The target is a eukaryotic RPB6 homolog.

Target sequence: MADDEDYDAGDMDDGDYNDDDDQMEEEPEVENHDDDQPIQLIEPSQMQPSTDRVTTPFMTKYERARVLGTRALQIAMGAPVMVELEGESDPLEIARKELKEQKIPIIIRRYLPDGSFEDWGIEELHVTDW

Starting minibinder sequence: SEAEAEFRLYLQDPEFIRLLKEFDEDHREIQAEAAAAGPGPESEREIERKMEEAIRRMLRKLREILRRKRAQ

Co-folded model of the target and the binder:
């Protein structure tokens, strides 16, 4: 009975803390990453740098598919390839290699619910394969 | 960069613009199906397969467009 304080006080370490506090907030809305057209692909020259981004630093699987499709189209139309090819000739395979090396020259514009946006370069996003 | 500028000229062609819009619509439909189907490893593999198929379909249409433009 004398030690009641002890256990409660420690809960400040709480795991909740490190839900990457802001990811959940953004994730619910952007879980809507999957929603209706929340992203636009733009040219690197149109990118607006931002230092106060609130969306996840991970590329979503839907962003990955959109980027790969658009890049494969560009490569098929004659865009310069940004990686060394080792026999690849399929534009989609080439785009996947570029993504793995994070050399795709496309910027992802993520729109937020309030109408503002964040511009992300492919090299700034973490790509995971789970 | 010059190569990107030349590529940009092709993007002004209405056939290519329409092709990209069709792909974006397919992509949105697949996302909506994924949201309705719910989570699961099998569902996710199926979604990824559908997205790759949409990309392949777009690339086939592009190849046909390019072939027609060269023949004309």
């Amino acid at each position: 009975m004398a030690d009641d304080e002890d256990y409660d006080a420690g809960d400040m370490d709480d795991g909740d803390y490190n839900d990457d506090d802001d990811q959940m907030e953004e994730e619910p809305e952007v879980e809507n990453h999957d929603d209706d057209q929340p992203i636009q692909l733009i040219e690197p020259s149109q990118m607006q740098p931002s230092t106060d981004r609130v969306t996840t630093p991970f590329m979503t699987k839907y962003e990955r598919a959109r980027v790969l499709g658009t890049r494969a189209l560009q490569i098929a139309m004659g865009a310069p390839v940004m990686v060394e090819l080792e026999g690849e000739s399929d534009p989609l395979e080439i785009a996947r290699k570029e993504l793995k090396e994070q050399k795709i020259p496309i910027i992802i514009r993520r729109y937020l619910p309030d109408g503002s946006f964040e511009d992300w370069g492919i090299e700034e996003l973490h790509v995971t394969d789970w | 960069s010059e190569a990107e500028a030349e590529f940009r000229l092709y993007l002004q062609d209405p056939e290519f613009i329409r092709l990209l819009k069709e792909f974006d619509e397919d992509h949105r439909e697949i996302q909506a199906e994924a949201a309705a189907a719910g989570p699961g490893p099998e569902s996710e593999r199926e979604i990824e397969r559908k997205m790759e198929e949409a990309i392949r379909r777009m690339l086939r249409k592009l190849r046909e467009i390019l072939r027609r433009k060269r023949a004309q």

Every structure and binding effect here is a computer model's presumably reasonable guess, not a measurement.

## Step 1: F7Y+Q31K

Q: Binder F7 rests against target Q74 and M77, and binder Q31 against target Y62. True or false: F7Y+Q31K strengthens predicted binding.

A: True, predicted binding improves, and this becomes the current lead. Y7 keeps both contacts, reaches target A79 and hydrogen-bonds to Q74, while K31 stays on Y62. The added hydroxyl plausibly helps, though neither replacement is tested alone.

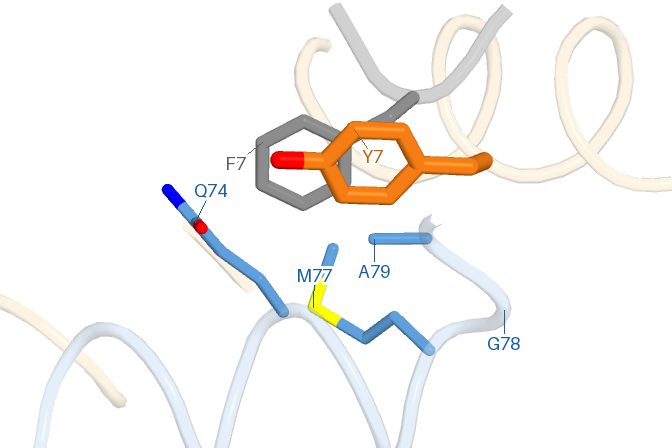
F7Y beside target Q74, M77 and A79, with the old side chain gray, the new one orange and target residues blue. Dashes in these pictures mark polar contacts in a single prediction; the description keeps to bonds found in a majority of the models.

## Step 2: D24W+L59Y

Q: Binder D24 forms a salt bridge with target R66, and binder L59 sits on target A72. Judge D24W+L59Y: does predicted binding drop?

A: Yes, it drops sharply in the model, which finds no reliable bound arrangement. The current lead stays. Either large ring might crowd the interface, but there are no contacts to confirm that.

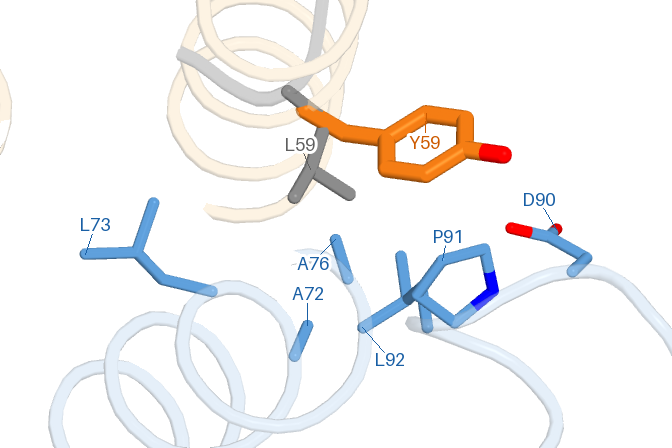
L59Y laid onto the earlier pose, near target A72, L73 and L92.

## Step 3: E48D+M51L

Q: In the binder's third helix, E48 pairs with target R64 and M51 touches target A65. Is E48D+M51L predicted to bind more tightly than the current lead?

A: Yes, modelled binding is tighter, and both replacements carry forward. D48 forms a salt bridge with target K61 instead, and L51 covers K61, Y62 and A65. Binder I55 trades target L68 for A65, and binder L62 loses target A76. The shorter side chains may fit better around K61.

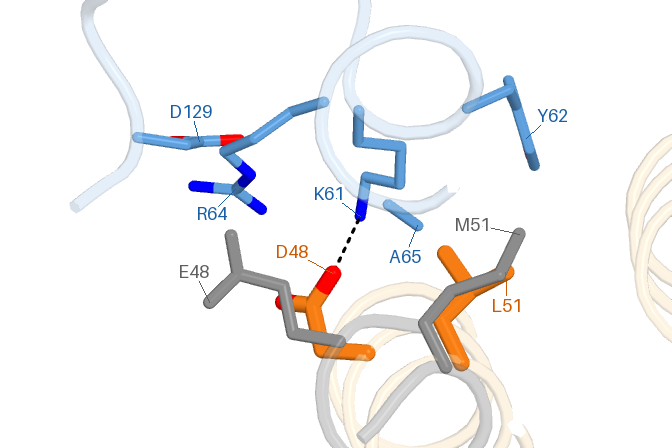
E48D+M51L with target K61, Y62, R64 and A65.

## Step 4: L20H+D24A

Q: In the binder's second helix, L20 grazes target T70 and D24 pairs with target R66. True or false: L20H+D24A strengthens predicted binding.

A: True, computed binding improves, giving a new current lead. H20 hydrogen-bonds to T70 and meets target L73, while A24 only brushes R66. Binder L62 regains target A76, and binder K31 loses a hydrogen bond to the backbone of target D35. Histidine may suit threonine's hydroxyl, though the gain belongs to the pair.

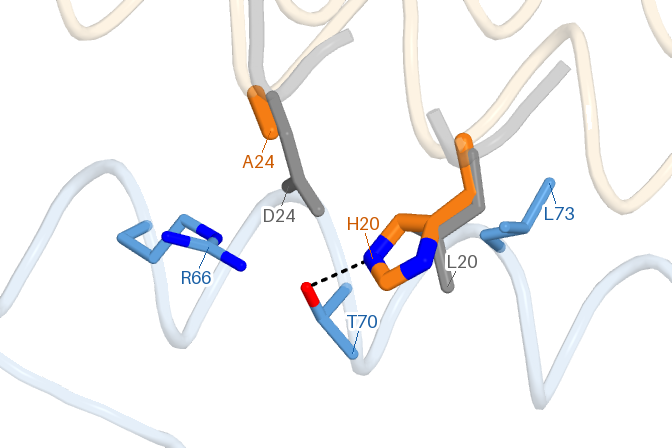
L20H+D24A with target R66, T70 and L73.

## Step 5: I47T+E52L

Q: Binder I47 leans on target Y62, and binder E52 forms a salt bridge with target R96. Judge I47T+E52L: does predicted binding drop?

A: No, the prediction holds steady, and the current lead stays. T47 still meets Y62, while L52 skims target L92 and R96. The binder shifts, taking its A34 off Y62 and its R56 off L92. The salt bridge seems dispensable.

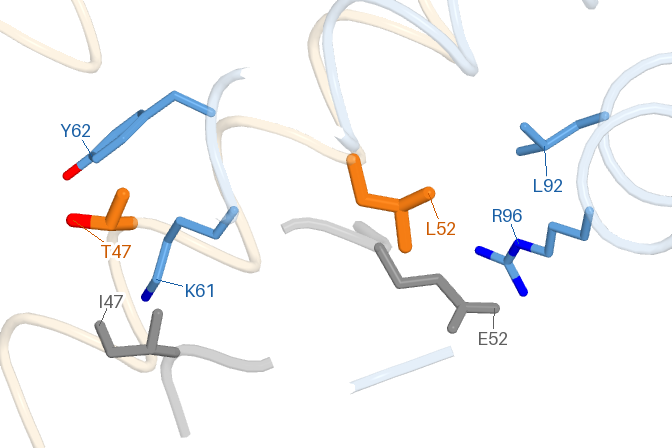
I47T+E52L with target Y62, L92 and R96.

## Step 6: I47L+L59P

Q: Binder I47 and L59 touch target Y62 and A72, respectively. Is I47L+L59P predicted to bind more tightly than the current lead?

A: No; predicted binding is far weaker, with no dependable pose, so neither is kept. Proline is the likelier culprit: it lacks a backbone hydrogen-bond donor and could disrupt the third helix.

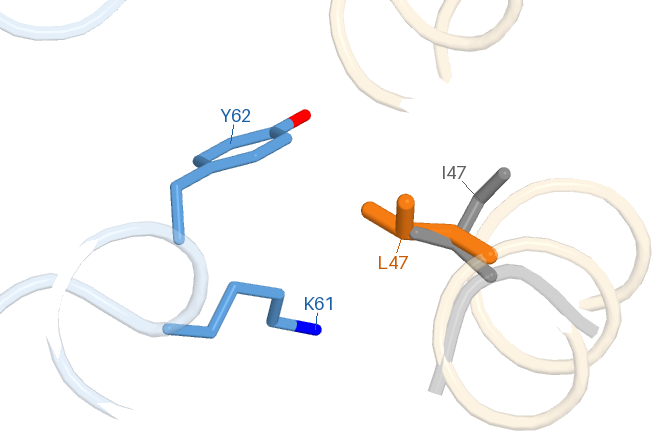
I47L beside target K61 and Y62.

## Step 7: Y10E+I47M

Q: Y10, in the binder's first helix, lies against target M77, and binder I47 against target Y62. True or false: Y10E+I47M strengthens predicted binding.

A: False; modelled binding gets much weaker, and the current lead stays. M47 keeps Y62, but E10 finds no stable partner. In the shifted pose, binder Y7 loses target M77 and G78, and binder A34 loses Y62. A charged side chain probably makes poor cover for the greasy M77.

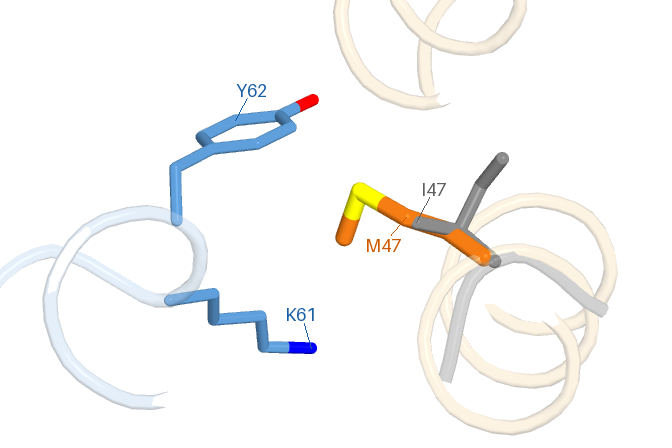
I47M near target K61 and Y62, with the old binder laid onto the new pose.

## Step 8: Y10L+L11E+E42G

Q: Binder Y10 and L11 both touch target M77, while binder E42 has no lasting target contact. Judge Y10L+L11E+E42G: does predicted binding drop?

A: No, it holds steady in the model, leaving the current lead in place. L10 maintains the M77 contact, suggesting that a hydrophobic side chain suffices there. E11 lands near the like-charged target E43, and binder L51 loses target K61, with no evident net cost.

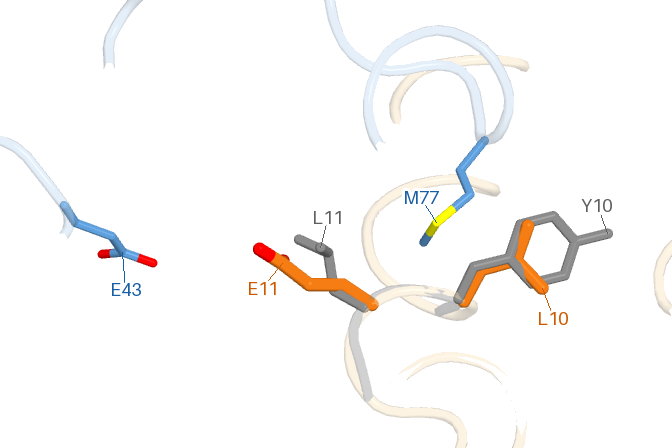
Y10L+L11E near target E43 and M77, with the old binder laid onto the new pose.

## Step 9: E52D+I55V+L66K

Q: Binder E52 pairs with target R96, binder I55 nestles against target A65, G69 and L92, and binder L66 grazes target A76. Is E52D+I55V+L66K predicted to bind more tightly than the current lead?

A: No; computed binding is weaker, and the variant is set aside. The pose moves, D52 keeps the salt bridge and K66 hydrogen-bonds to the A76 backbone, but V55 loses A65. Valine may be too short, though its effect is not isolated.

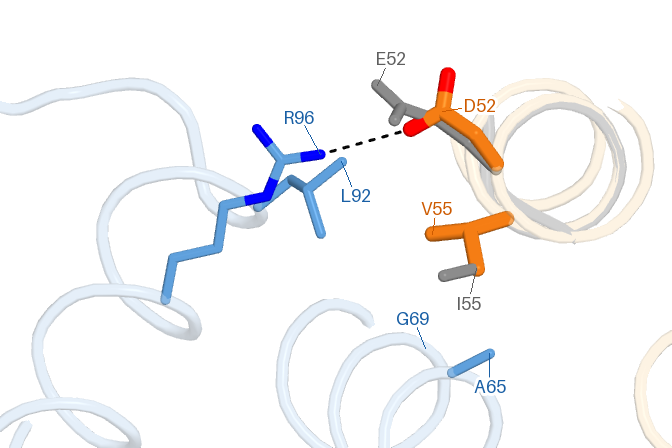
E52D+I55V near target A65, G69, L92 and R96, with the old binder laid onto the new pose.

## Step 10: A3S+H27V+E52L

Q: Binder A3 brushes target G78, and binder E52 pairs with target R96. Binder H27 touches target Y62 and R66 and hydrogen-bonds to the Y62 backbone. True or false: A3S+H27V+E52L strengthens predicted binding.

A: True, predicted binding improves, and all three join the current lead. V27 rests on Y62 and R66, S3 skims target M77 and G78, and L52 skims target L92 and R96. As the pose adjusts, binder H20, A34 and R56 lose target L73, Y62 and L92, respectively. These contacts do not explain the gain.

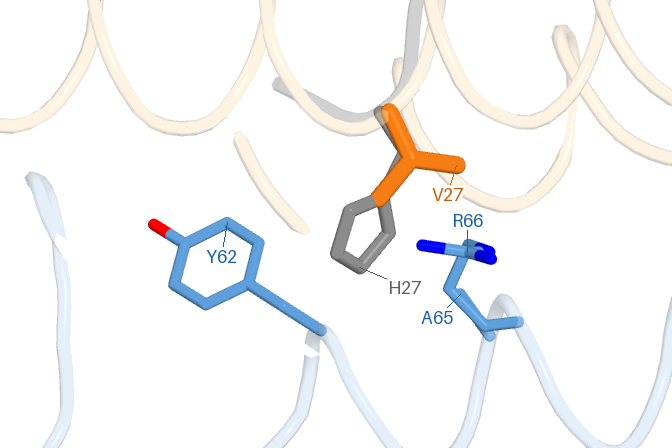
H27V with target Y62, A65 and R66.

## Step 11: Y10L+D26A

Q: Binder Y10 covers target M77, while binder D26 has no regular target partner. Judge Y10L+D26A: does predicted binding drop?

A: No, the prediction holds steady despite a shifted pose, and the current lead stays. A26 makes no lasting contact, and L10 again appears to cover M77 adequately.

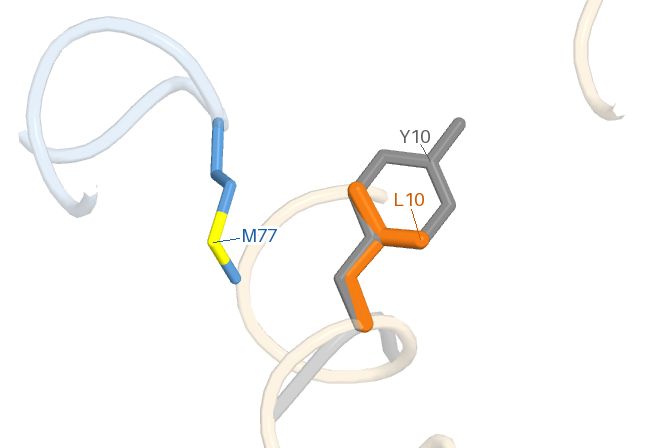
Y10L beside target M77, with the old binder laid onto the new pose.

## Step 12: D26A+E64V

Q: Neither D26 nor E64 of the binder consistently touches the target. Is D26A+E64V predicted to bind more tightly than the current lead?

A: No, modelled binding is essentially unchanged, and neither is kept. The pose moves, but both positions remain off the interface, which probably explains the small effect.

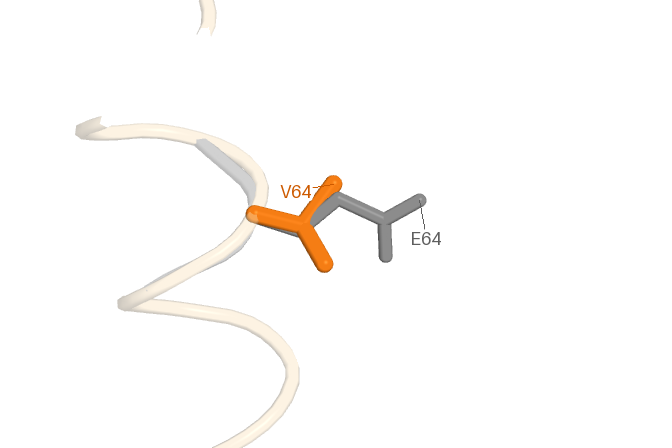
E64V, with the old binder laid onto the new pose and no target residue close enough to draw.

## Step 13: V27I+K31G

Q: Binder V27 sits against target Y62 and R66, and binder K31 also meets Y62. True or false: V27I+K31G strengthens predicted binding.

A: False; computed binding is essentially unchanged, so the current lead stays. In a shifted pose, I27 keeps both contacts and G31 only brushes Y62. The lysine side chain seems to matter little, unless the larger isoleucine compensates.

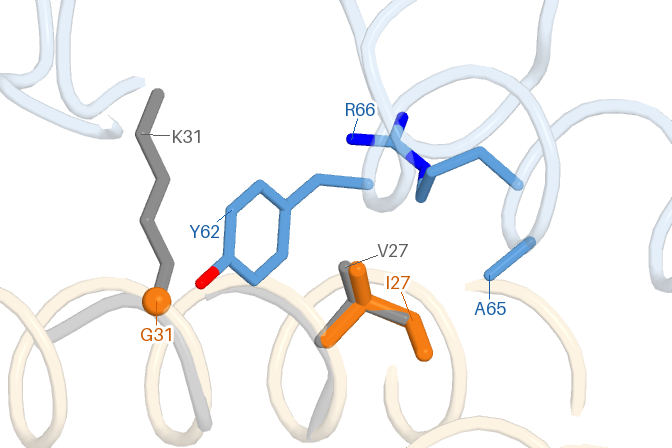
V27I+K31G near target Y62 and R66, with the old binder laid onto the new pose.

## Step 14: K31A+M58E

Q: Binder K31 touches target Y62, and binder M58 lies across target G69 and L73. Judge K31A+M58E: does predicted binding drop?

A: Yes, it drops in the model, and the variant is set aside. A31 still meets Y62, but E58 loses G69 and only grazes L73, which binder L59 reaches as the pose shifts. Putting a charge on this nonpolar patch is the likely cost.

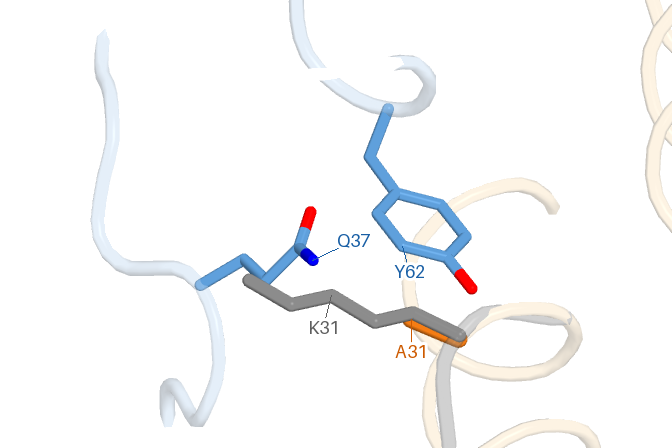
K31A near target Q37 and Y62, with the old binder laid onto the new pose.

## Step 15: F23Q+I55M

Q: Binder F23 covers target R66 and G69, and binder I55 touches target A65, G69 and L92. Is F23Q+I55M predicted to bind more tightly than the current lead?

A: No; predicted binding is weaker, and neither is kept. Q23 exchanges the ring's packing for a hydrogen bond to the A65 backbone, and M55 trades L92 for target L68. The binder moves, its R56 gaining a salt bridge with target D90. The new polar contacts apparently cannot replace the original hydrophobic fit.

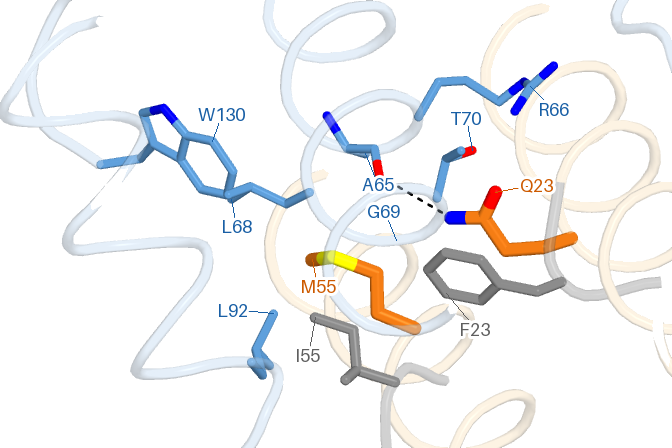
F23Q+I55M with target A65, R66, L68, G69 and L92.

## Step 16: L11Y+F23E

Q: Binder L11 lightly touches target M77, and binder F23 rests on target R66 and G69. True or false: L11Y+F23E strengthens predicted binding.

A: False; modelled binding gets weaker, and the current lead stays. Y11 meets target E43, while E23 forms a salt bridge with R66 but leaves G69. In the shifted pose, binder H20 hydrogen-bonds to R66 and binder Y7 loses target G78. Both polar replacements of F23 give up G69, suggesting that the flat surface at this glycine prefers a hydrophobic ring.

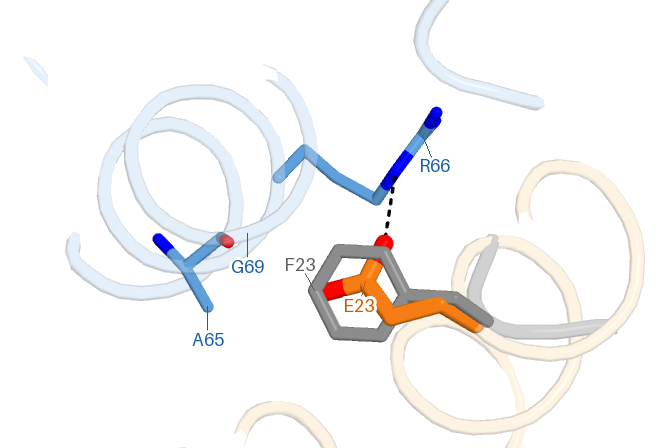
F23E near target A65, R66 and G69, with the old binder laid onto the new pose.

## What the predictions favor

The best design comes from step 10 and carries A3S+F7Y+L20H+D24A+H27V+Q31K+E48D+M51L+E52L. It is predicted to bind far better than the starting design, with a confidently modelled interface.

Final sequence: SESEAEYRLYLQDPEFIRLHKEFAEDVREIKAEAAAAGPGPESEREIDRKLLEAIRRMLRKLREILRRKRAQ

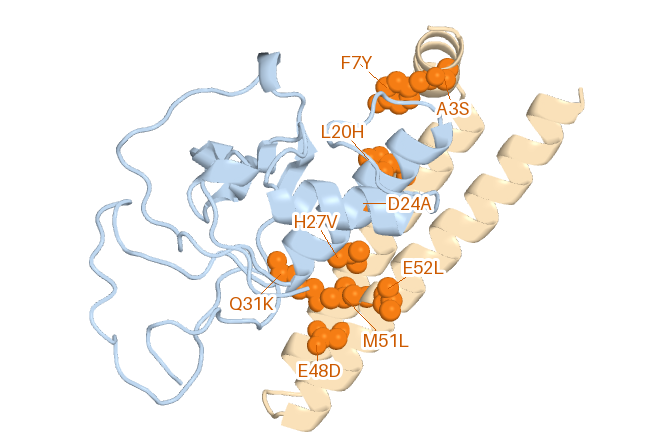
The final complex, with the target pale blue, the binder pale orange and side chains that differ from the start as orange spheres.

The predictions favor hydrophobic cover along the target helix from Y62 to M77. Binder F23, I55 and M58 surround target G69, while binder L59, L62 and L66 continue over target A72, L73 and A76. Binder Y7, Y10 and F16 gather around target M77, and leucine also serves at position 10. Near target Y62, the favored design places valine at binder position 27 and leucine at 51, while position 31 seems forgiving.

Its polar contacts are selective: binder H20 hydrogen-bonds to target T70, and binder E44 and D48 pair with target K61. Salt bridges from binder positions 24 and 52 appear optional.

Because replacements come in groups, individual blame remains an inference. Still, the predictions argue against acidic side chains at binder positions 10 and 58, polar ones at 23, a shorter one at 55, and proline or a bulky ring at 59. On this target, they favor keeping the central hydrophobic contacts over trading them for a hydrogen bond or salt bridge.